Mutating a minibinder against the NYN domain of human ZC3H12B

The binder covers a mixed surface on the RNase NYN domain of ZC3H12B, a probable human ribonuclease. A target helix presents hydrophobic side chains flanked by charged ones, and neighboring strands and loops extend the patch. The 83-residue minibinder lies across it with its second and third helices.

Target sequence: LRPVVIDGSNVAMSHGNKEEFSCRGIQLAVDWFLDKGHKDITVFVPAWRKEQSRPDAPITDQDILRKLEKEKILVFTPSRRVQGRRVVCYDDRFIVKLAFDSDGIIVSNDNYRDLQVEKPEWKKFIEERLLMYSFVNDKFMPPDDPLGRHGPSLEN

Starting binder sequence: GEEEKEQLKELRKFLEKLLKELKKEFKKNFKENGGDKSKAREFKSKLKLEFLRKFAKELMKINESLFDPAFEIMEELYDETFQ

Modelled complex:
């Protein structure tokens, strides 16, 4: 089985309907891969998500982040402020670099276009190894085709 | 400035030391597994993650204006080590 690298922010926001950062979504995705026998699972989440929930940045089930970090599944990443307001997250760089260097897959609905422009050698990898998914309530649903017709093969 | 240059210099030193330690761990694991290349690739992947995890923790200690040049330093050392 290929290493699995999960874009924690993408998954959490997807489960939270793009309105909140739902950490339960991260746990659901991790559990899906564990139940399939995956042993090499890494989640990246920006470290500022450890901050207390606010109305303009709501987060739920936040204790899950620390739990997964203690299990060495989740890694917190730094972020940079641009012009005092915008947050530029570095989690994308960690996600793609680890997946590329480990011949893994990326779990995300983001195609990382800015990174593809910056590092053209990653373009083909992202196009071939991005595993997109959906949530139906609490059911994490990656593509069902094990031959990769709707996503990358999970088997090496 | 000089303070920023010193932070990057200290980061480079830390990463070089960490990679030296990880190389020792890789060699020990390789010998203990009788030179099995499949197990060596698995262990190398774990070391790559450990390196990136510790890099992320160190990066959170420095001025965020330095993150881009810090990534350049990390990638240089990483690629030289794990190529």
């Amino acid at each position: 089985l290929r290493p699995v690298v999960i874009d924690g922010s993408n998954v959490a926001m997807s489960h939270g309907n793009k309105e909140e950062f739902s950490c339960r979504g991260i746990q659901l995705a991790v559990d899906w891969f564990l139940d399939k026998g995956h042993k090499d699972i890494t989640v990246f989440v920006p470290a500022w998500r450890k901050e207390q929930s606010r109305p303009d940045a709501p987060i739920t089930d936040q204790d899950i982040l620390r739990k997964l970090e203690k299990e060495k599944i989740l890694v917190f990443t730094p972020s940079r402020r641009v012009q005092g307001r915008r947050v530029v997250c570095y989690d994308d760089r960690f996600i793609v670099k680890l997946a590329f260097d480990s011949d893994g897959i990326i779990v995300s609905n983001d195609n990382y276009r800015d990174l593809q422009v910056e590092k053209p050698e990653w373009k083909k990898f992202i196009e071939e190894r991005l595993l997109m998914y959906s949530f139906v309530n609490d059911k994490f649903m990656p593509p069902d085709d094990p031959l990769g017709r709707h996503g990358p093969s999970l088997e090496n | 400035g000089e303070e920023e240059k010193e932070q990057l210099k200290e980061l480079r030193k830390f990463l070089e030391k960490l990679l030296k330690e990880l190389k020792k761990e890789f060699k020990k694991n390789f010998k203990e597994n009788g030179g099995d290349k499949s197990k060596a690739r698995e262990f190398k992947s774990k070391l790559k993650l450990e390196f990136l995890r510790k890099f992320a923790k160190e990066l959170m200690k420095i001025n965020e204006s330095l993150f881009d040049p810090a990534f350049e330093i990390m990638e240089e050392l990483y690629d030289e080590t794990f190529q």

All structures and binding effects described here are predicted, not measured. Each variant mutates the running best, initially the starting binder. Mutated residues belong to the binder, and their contact partners to the target.

1. E75M replaces a third-helix glutamate that forms a salt bridge with target K119. Due to this mutation, the predicted interaction is undermined, and the starting binder stays. Methionine rests against target K97 and W122, but that packing apparently does not repay the lost charge pair.

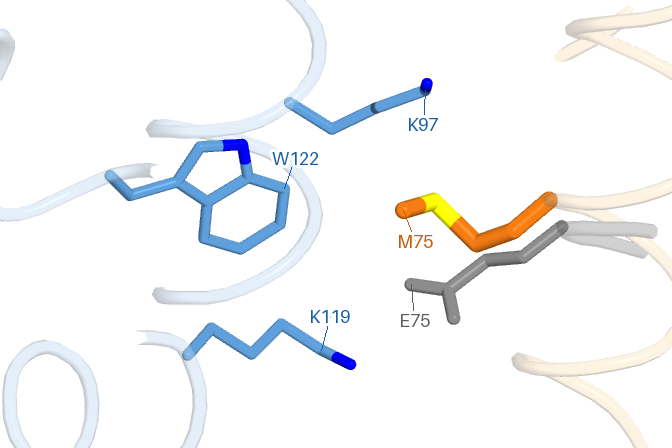
E75M, with the old side chain in gray, the new one in orange, and target K97, K119 and W122 in blue. These views use one predicted model apiece and draw its polar contacts as dashes; the text follows the consensus of the predictions, so the two can differ.

2. K48L and L52M alter the second helix, where K48 hydrogen-bonds to the backbone of target D101 and L52 touches L98. When both are introduced, predicted binding improves, and this variant becomes the running best. L48 lies against target L98 and D101, while M52 spans F94, K97 and L98. Fuller nonpolar coverage of the target helix probably helps, though neither mutation can be credited alone.

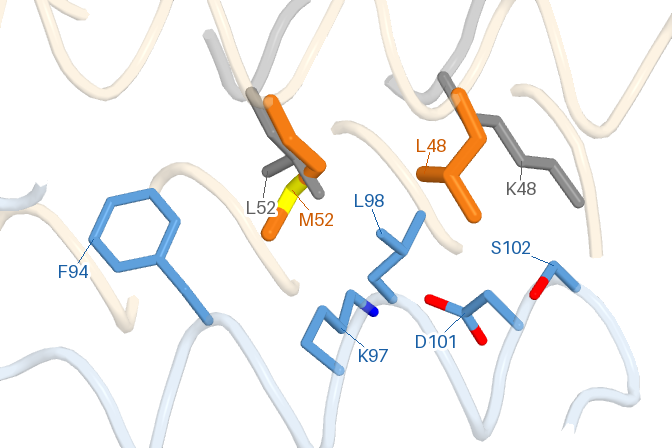
K48L and L52M beside target F94, K97, L98, D101 and S102.

3. S65E, Y78R and D79Y change a loop serine that grazes target R80, a tyrosine against D101, and an aspartate paired with K97. Binding is expected to stay level with the running best, which is retained. E65 forms a salt bridge with target R80, Y79 touches K97 and hydrogen-bonds to D101, and R78 finds no lasting partner. Gains and losses may cancel.

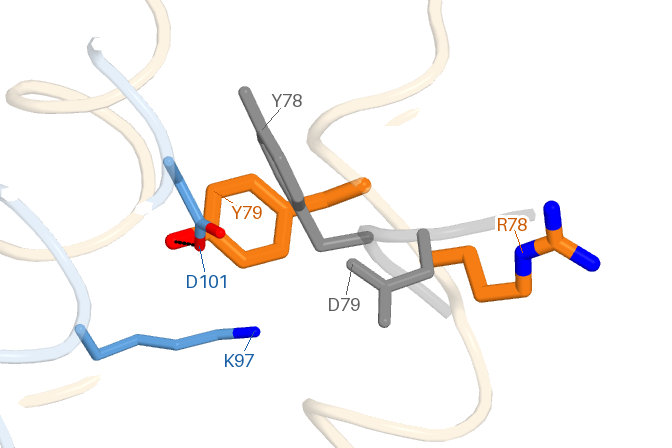
Y78R and D79Y near target K97 and D101, with the old binder laid onto the new pose.

4. M52F, L59E and S65Q come together. M52 covers target F94, K97 and L98, L59 meets P78, and S65 brushes R80. If you make these mutations, predicted binding goes down sharply, so they are dropped. The new residues keep the same partners, leaving the cause uncertain. A carboxylate may lose water against nonpolar target P78, or the rigid phenylalanine may fit less well than methionine.

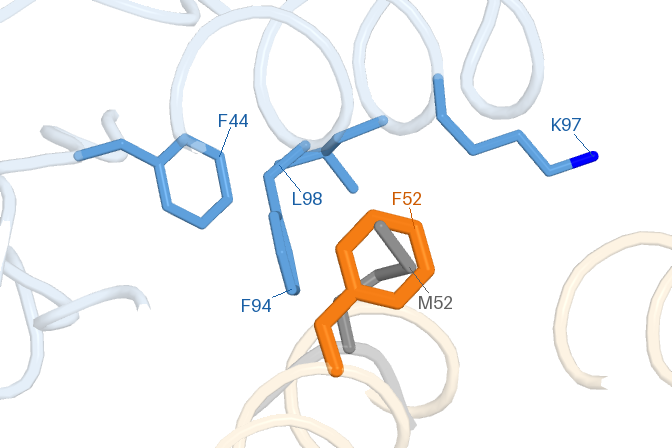
M52F among target F44, F94, K97 and L98.

5. D68Y and E75Y replace an aspartate hydrogen-bonded to target Y90 and a glutamate that touches K97 and pairs with K119. Once they are made, the binder is predicted to grip about as tightly as the running best, and neither is kept. Y68 meets target Y90 and R93, while Y75 meets K97, K119 and W122. Aromatic packing may offset the lost polar bonds.

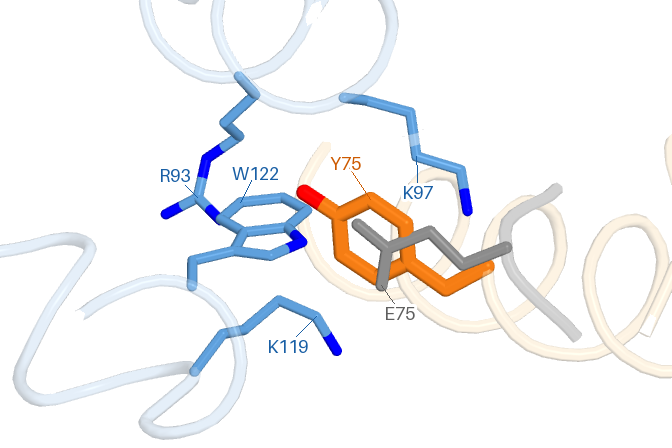
E75Y with target R93, K97, K119 and W122.

6. M60E puts a charge where methionine lies across target A47, F76, T77 and P78. It renders the modelled binder neither more nor less potent at binding, so methionine stays. Glutamate makes no persistent contact, suggesting that this patch contributes little.

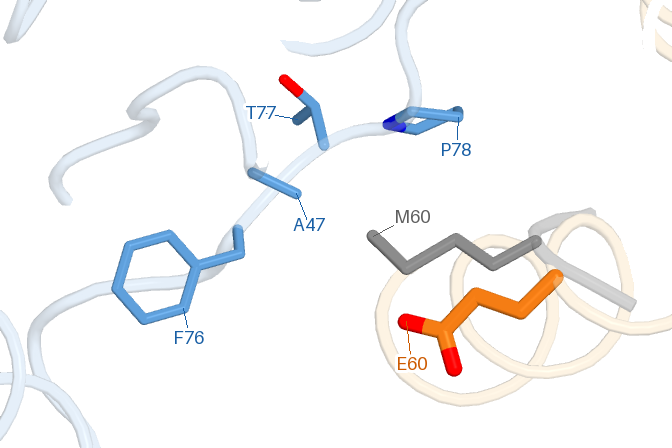
M60E near target A47, F76, T77 and P78.

7. Q83N shortens the binder's last residue, which only skims target D101. The predicted interaction is undisturbed, and the running best stands. Asparagine hydrogen-bonds to target D101, but a bond at a chain end may be worth little more than the bonds to water it replaces.

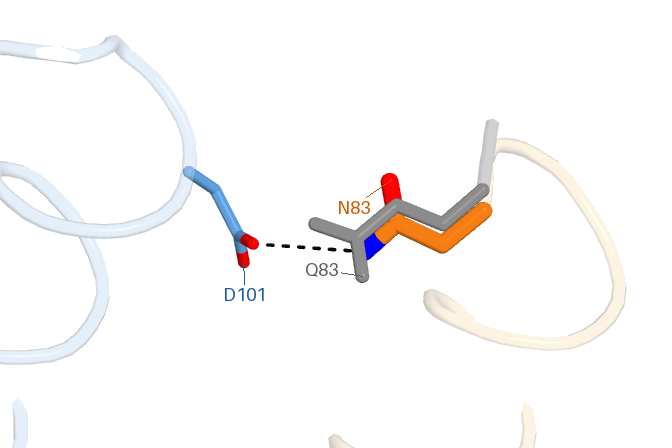
Q83N beside target D101.

8. Q83K gives the same lightly engaged position a positive charge. When it is introduced into the running best, computed binding improves, and the mutation is carried forward. Lysine holds no stable contact, so direct contacts do not explain the gain. Longer-range attraction to target D101 is one possibility.

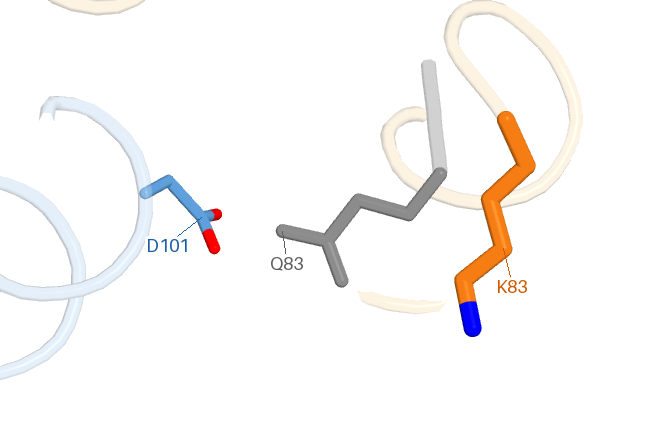
Q83K beside target D101.

9. S45N, L49V and S65D are combined. S45 lightly brushes target P3, D40, L98 and S102, L49 touches T42 and L98, and S65 grazes R80. Binding is expected to increase relative to the running best, and all three are adopted. N45 settles against target S102, V49 keeps only L98, and D65 still hardly reaches R80. The second helix may sit more comfortably, but the contacts single out no cause.

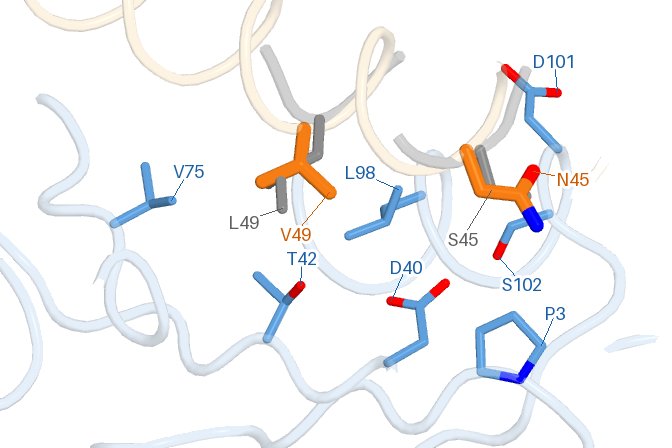
S45N and L49V with target P3, D40, T42, L98 and S102.

10. E64P replaces a loop glutamate that lies against target P78 and S79 and hydrogen-bonds to the latter's backbone. Once it is made, the modelled grip is about as tight as before, and glutamate is retained. Proline only skirts target S79 and R80, so the hydrogen bond seems dispensable.

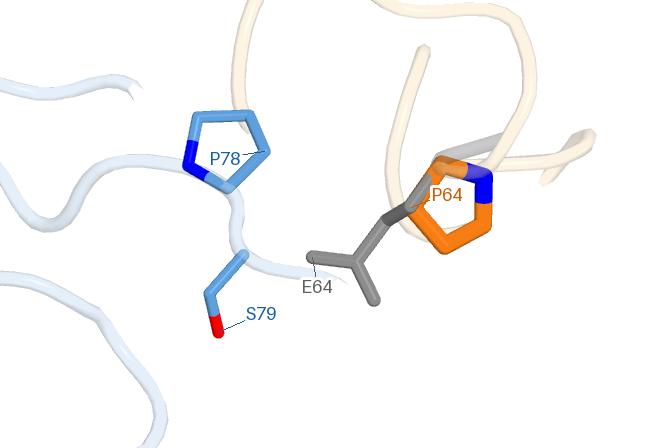
E64P next to target P78 and S79.

11. L59M, M60F and F67I reshape a hydrophobic cluster. L59 grazes target P78, M60 covers A47, T77 and P78, and F67 touches P78, Y90, R93 and F94. These mutations leave predicted binding potency about unchanged and are set aside. M59 engages target P78 and F60 adds F76, while I67 loses R93 and F94. Extra packing in one place may balance less in another.

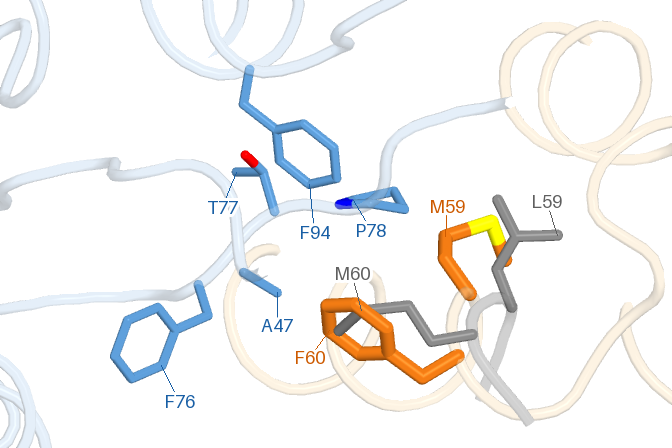
L59M and M60F with target A47, F76, T77, P78 and F94.

12. K9E, A56S and E64P change a first-helix lysine with no regular partner, an alanine against target F94, and the glutamate on P78 and S79. The computed interaction is undisturbed, and none is kept. S56 touches target P78 and F94 and hydrogen-bonds to the F76 backbone, while P64 makes only glancing contacts. A small polar group seems tolerable when it finds a partner.

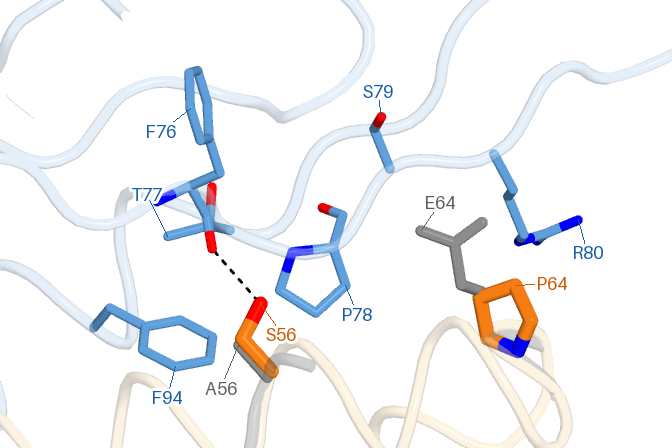
A56S and E64P near target F76, P78, S79, R80 and F94.

13. S38E and K39A, at positions without lasting target contact, accompany E64D, which shortens the glutamate on target P78 and S79. When they are introduced, predicted binding declines, and the running best stays. D64 forms a salt bridge and a backbone hydrogen bond with target R80, while binder F67 loses R93 and F94. That lost packing or the added negative charge could be responsible, but no mutation is isolated.

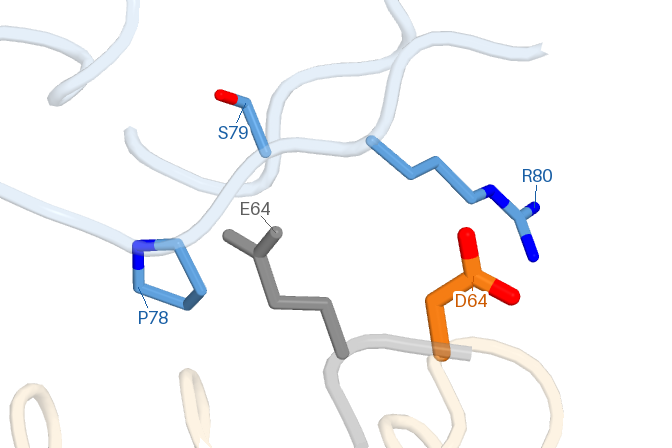
E64D with target P78, S79 and R80.

14. M60W, E64M and F67P replace residues surrounding target P78, which also reach A47 and T77, S79, and Y90, R93 and F94, respectively. If you make these mutations, predicted binding goes down steeply, so they are discarded. W60 lies on target P78 and S79, the M64 backbone hydrogen-bonds to R80, and P67 retains only Y90. Proline may distort the third helix, and bulky tryptophan may add strain.

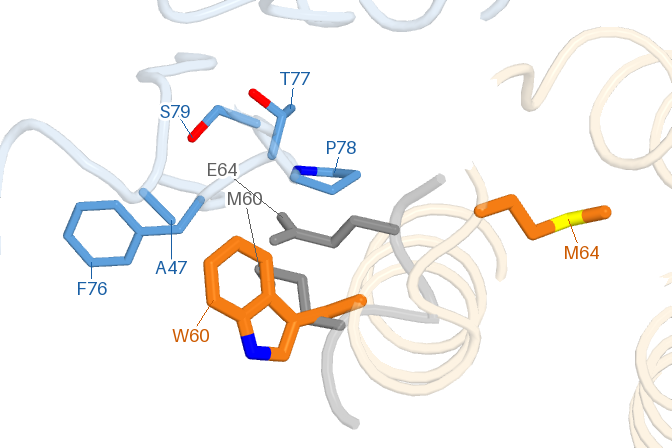
M60W and E64M beside target A47, F76, T77, P78 and S79.

15. R53M, M60L and F67M are combined. R53 touches target K72 and V75 and hydrogen-bonds to the K72 and L74 backbones, while M60 and F67 flank P78. Binding is expected to stay level with the running best, which remains in place. M53 keeps the packing without the hydrogen bonds, L60 meets target A47, F76 and P78, and M67 meets P78 and Y90. Relieving repulsion from target K72 may compensate for the lost bonds.

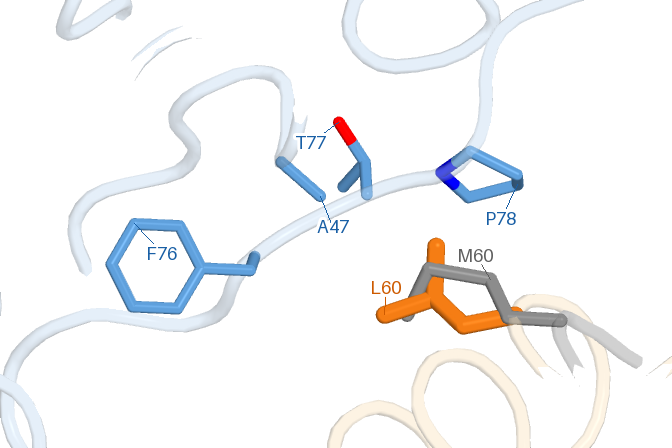
M60L near target A47, F76, T77 and P78.

16. F26L and K37E, at positions that do not engage the target, join E64D in the loop against target P78 and S79. They render the modelled binder neither more nor less potent at binding and are not adopted. D64 scarcely reaches those partners, and the other two remain unengaged. Aspartate is apparently tolerable here, so the decline in variant 13 probably depends on its companions.

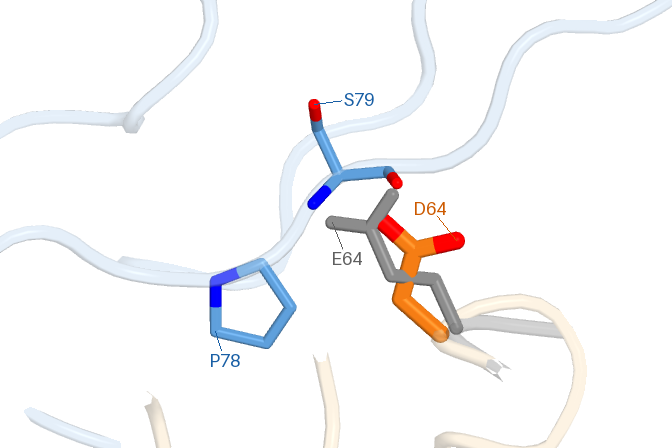
E64D next to target P78 and S79.

17. F55K replaces a second-helix phenylalanine that rests on target F94. Once it is made, the binder is predicted to grip far more loosely than the running best, and phenylalanine stays. Lysine still touches target F94, but it probably sacrifices aromatic packing and places a charge in nonpolar surroundings. Keeping a contact is not the same as keeping its chemistry.

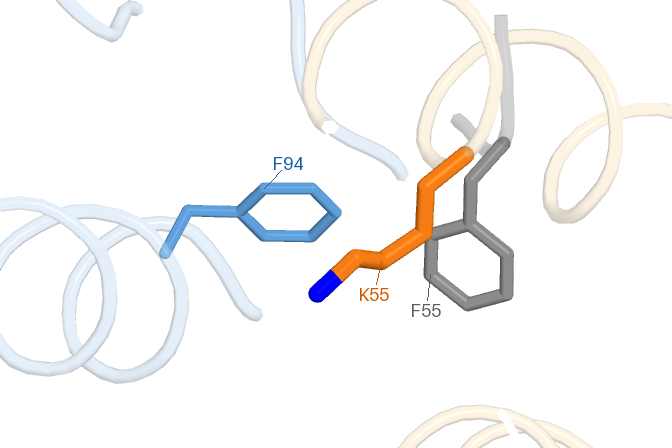
F55K against target F94.

The overall best is variant 9, which carries S45N, K48L, L49V, L52M, S65D and Q83K. It is predicted to bind far better than the starting binder, with a confidently modelled interface.

Final binder sequence: GEEEKEQLKELRKFLEKLLKELKKEFKKNFKENGGDKSKAREFKNKLLVEFMRKFAKELMKINEDLFDPAFEIMEELYDETFK

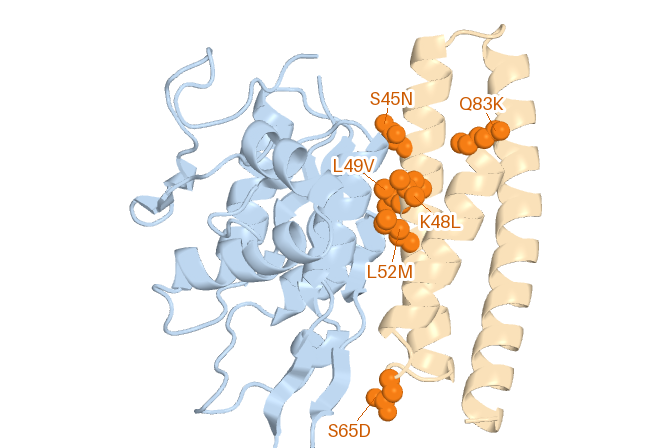
The final complex, with the target in pale blue, the binder in pale orange, and side chains that differ from the start as orange spheres.

The predictions favor a hydrophobic face over target F94 and L98, built from binder L48, V49, M52, F55 and a small residue at 56, with F67 and F71 extending it toward target R93. Around this core, they favor E75 paired with target K97 and K119, lysine at binder position 83, and possibly N45 against target S102. Binder positions 60 and 64 accept varied side chains, and 67 accepts other hydrophobic residues in the combinations tried. The predictions argue against lysine at 55 and methionine at 75. Less certainly, because each came with other mutations, they also discourage phenylalanine at 52, glutamate at 59, tryptophan at 60 and proline in the helix at 67.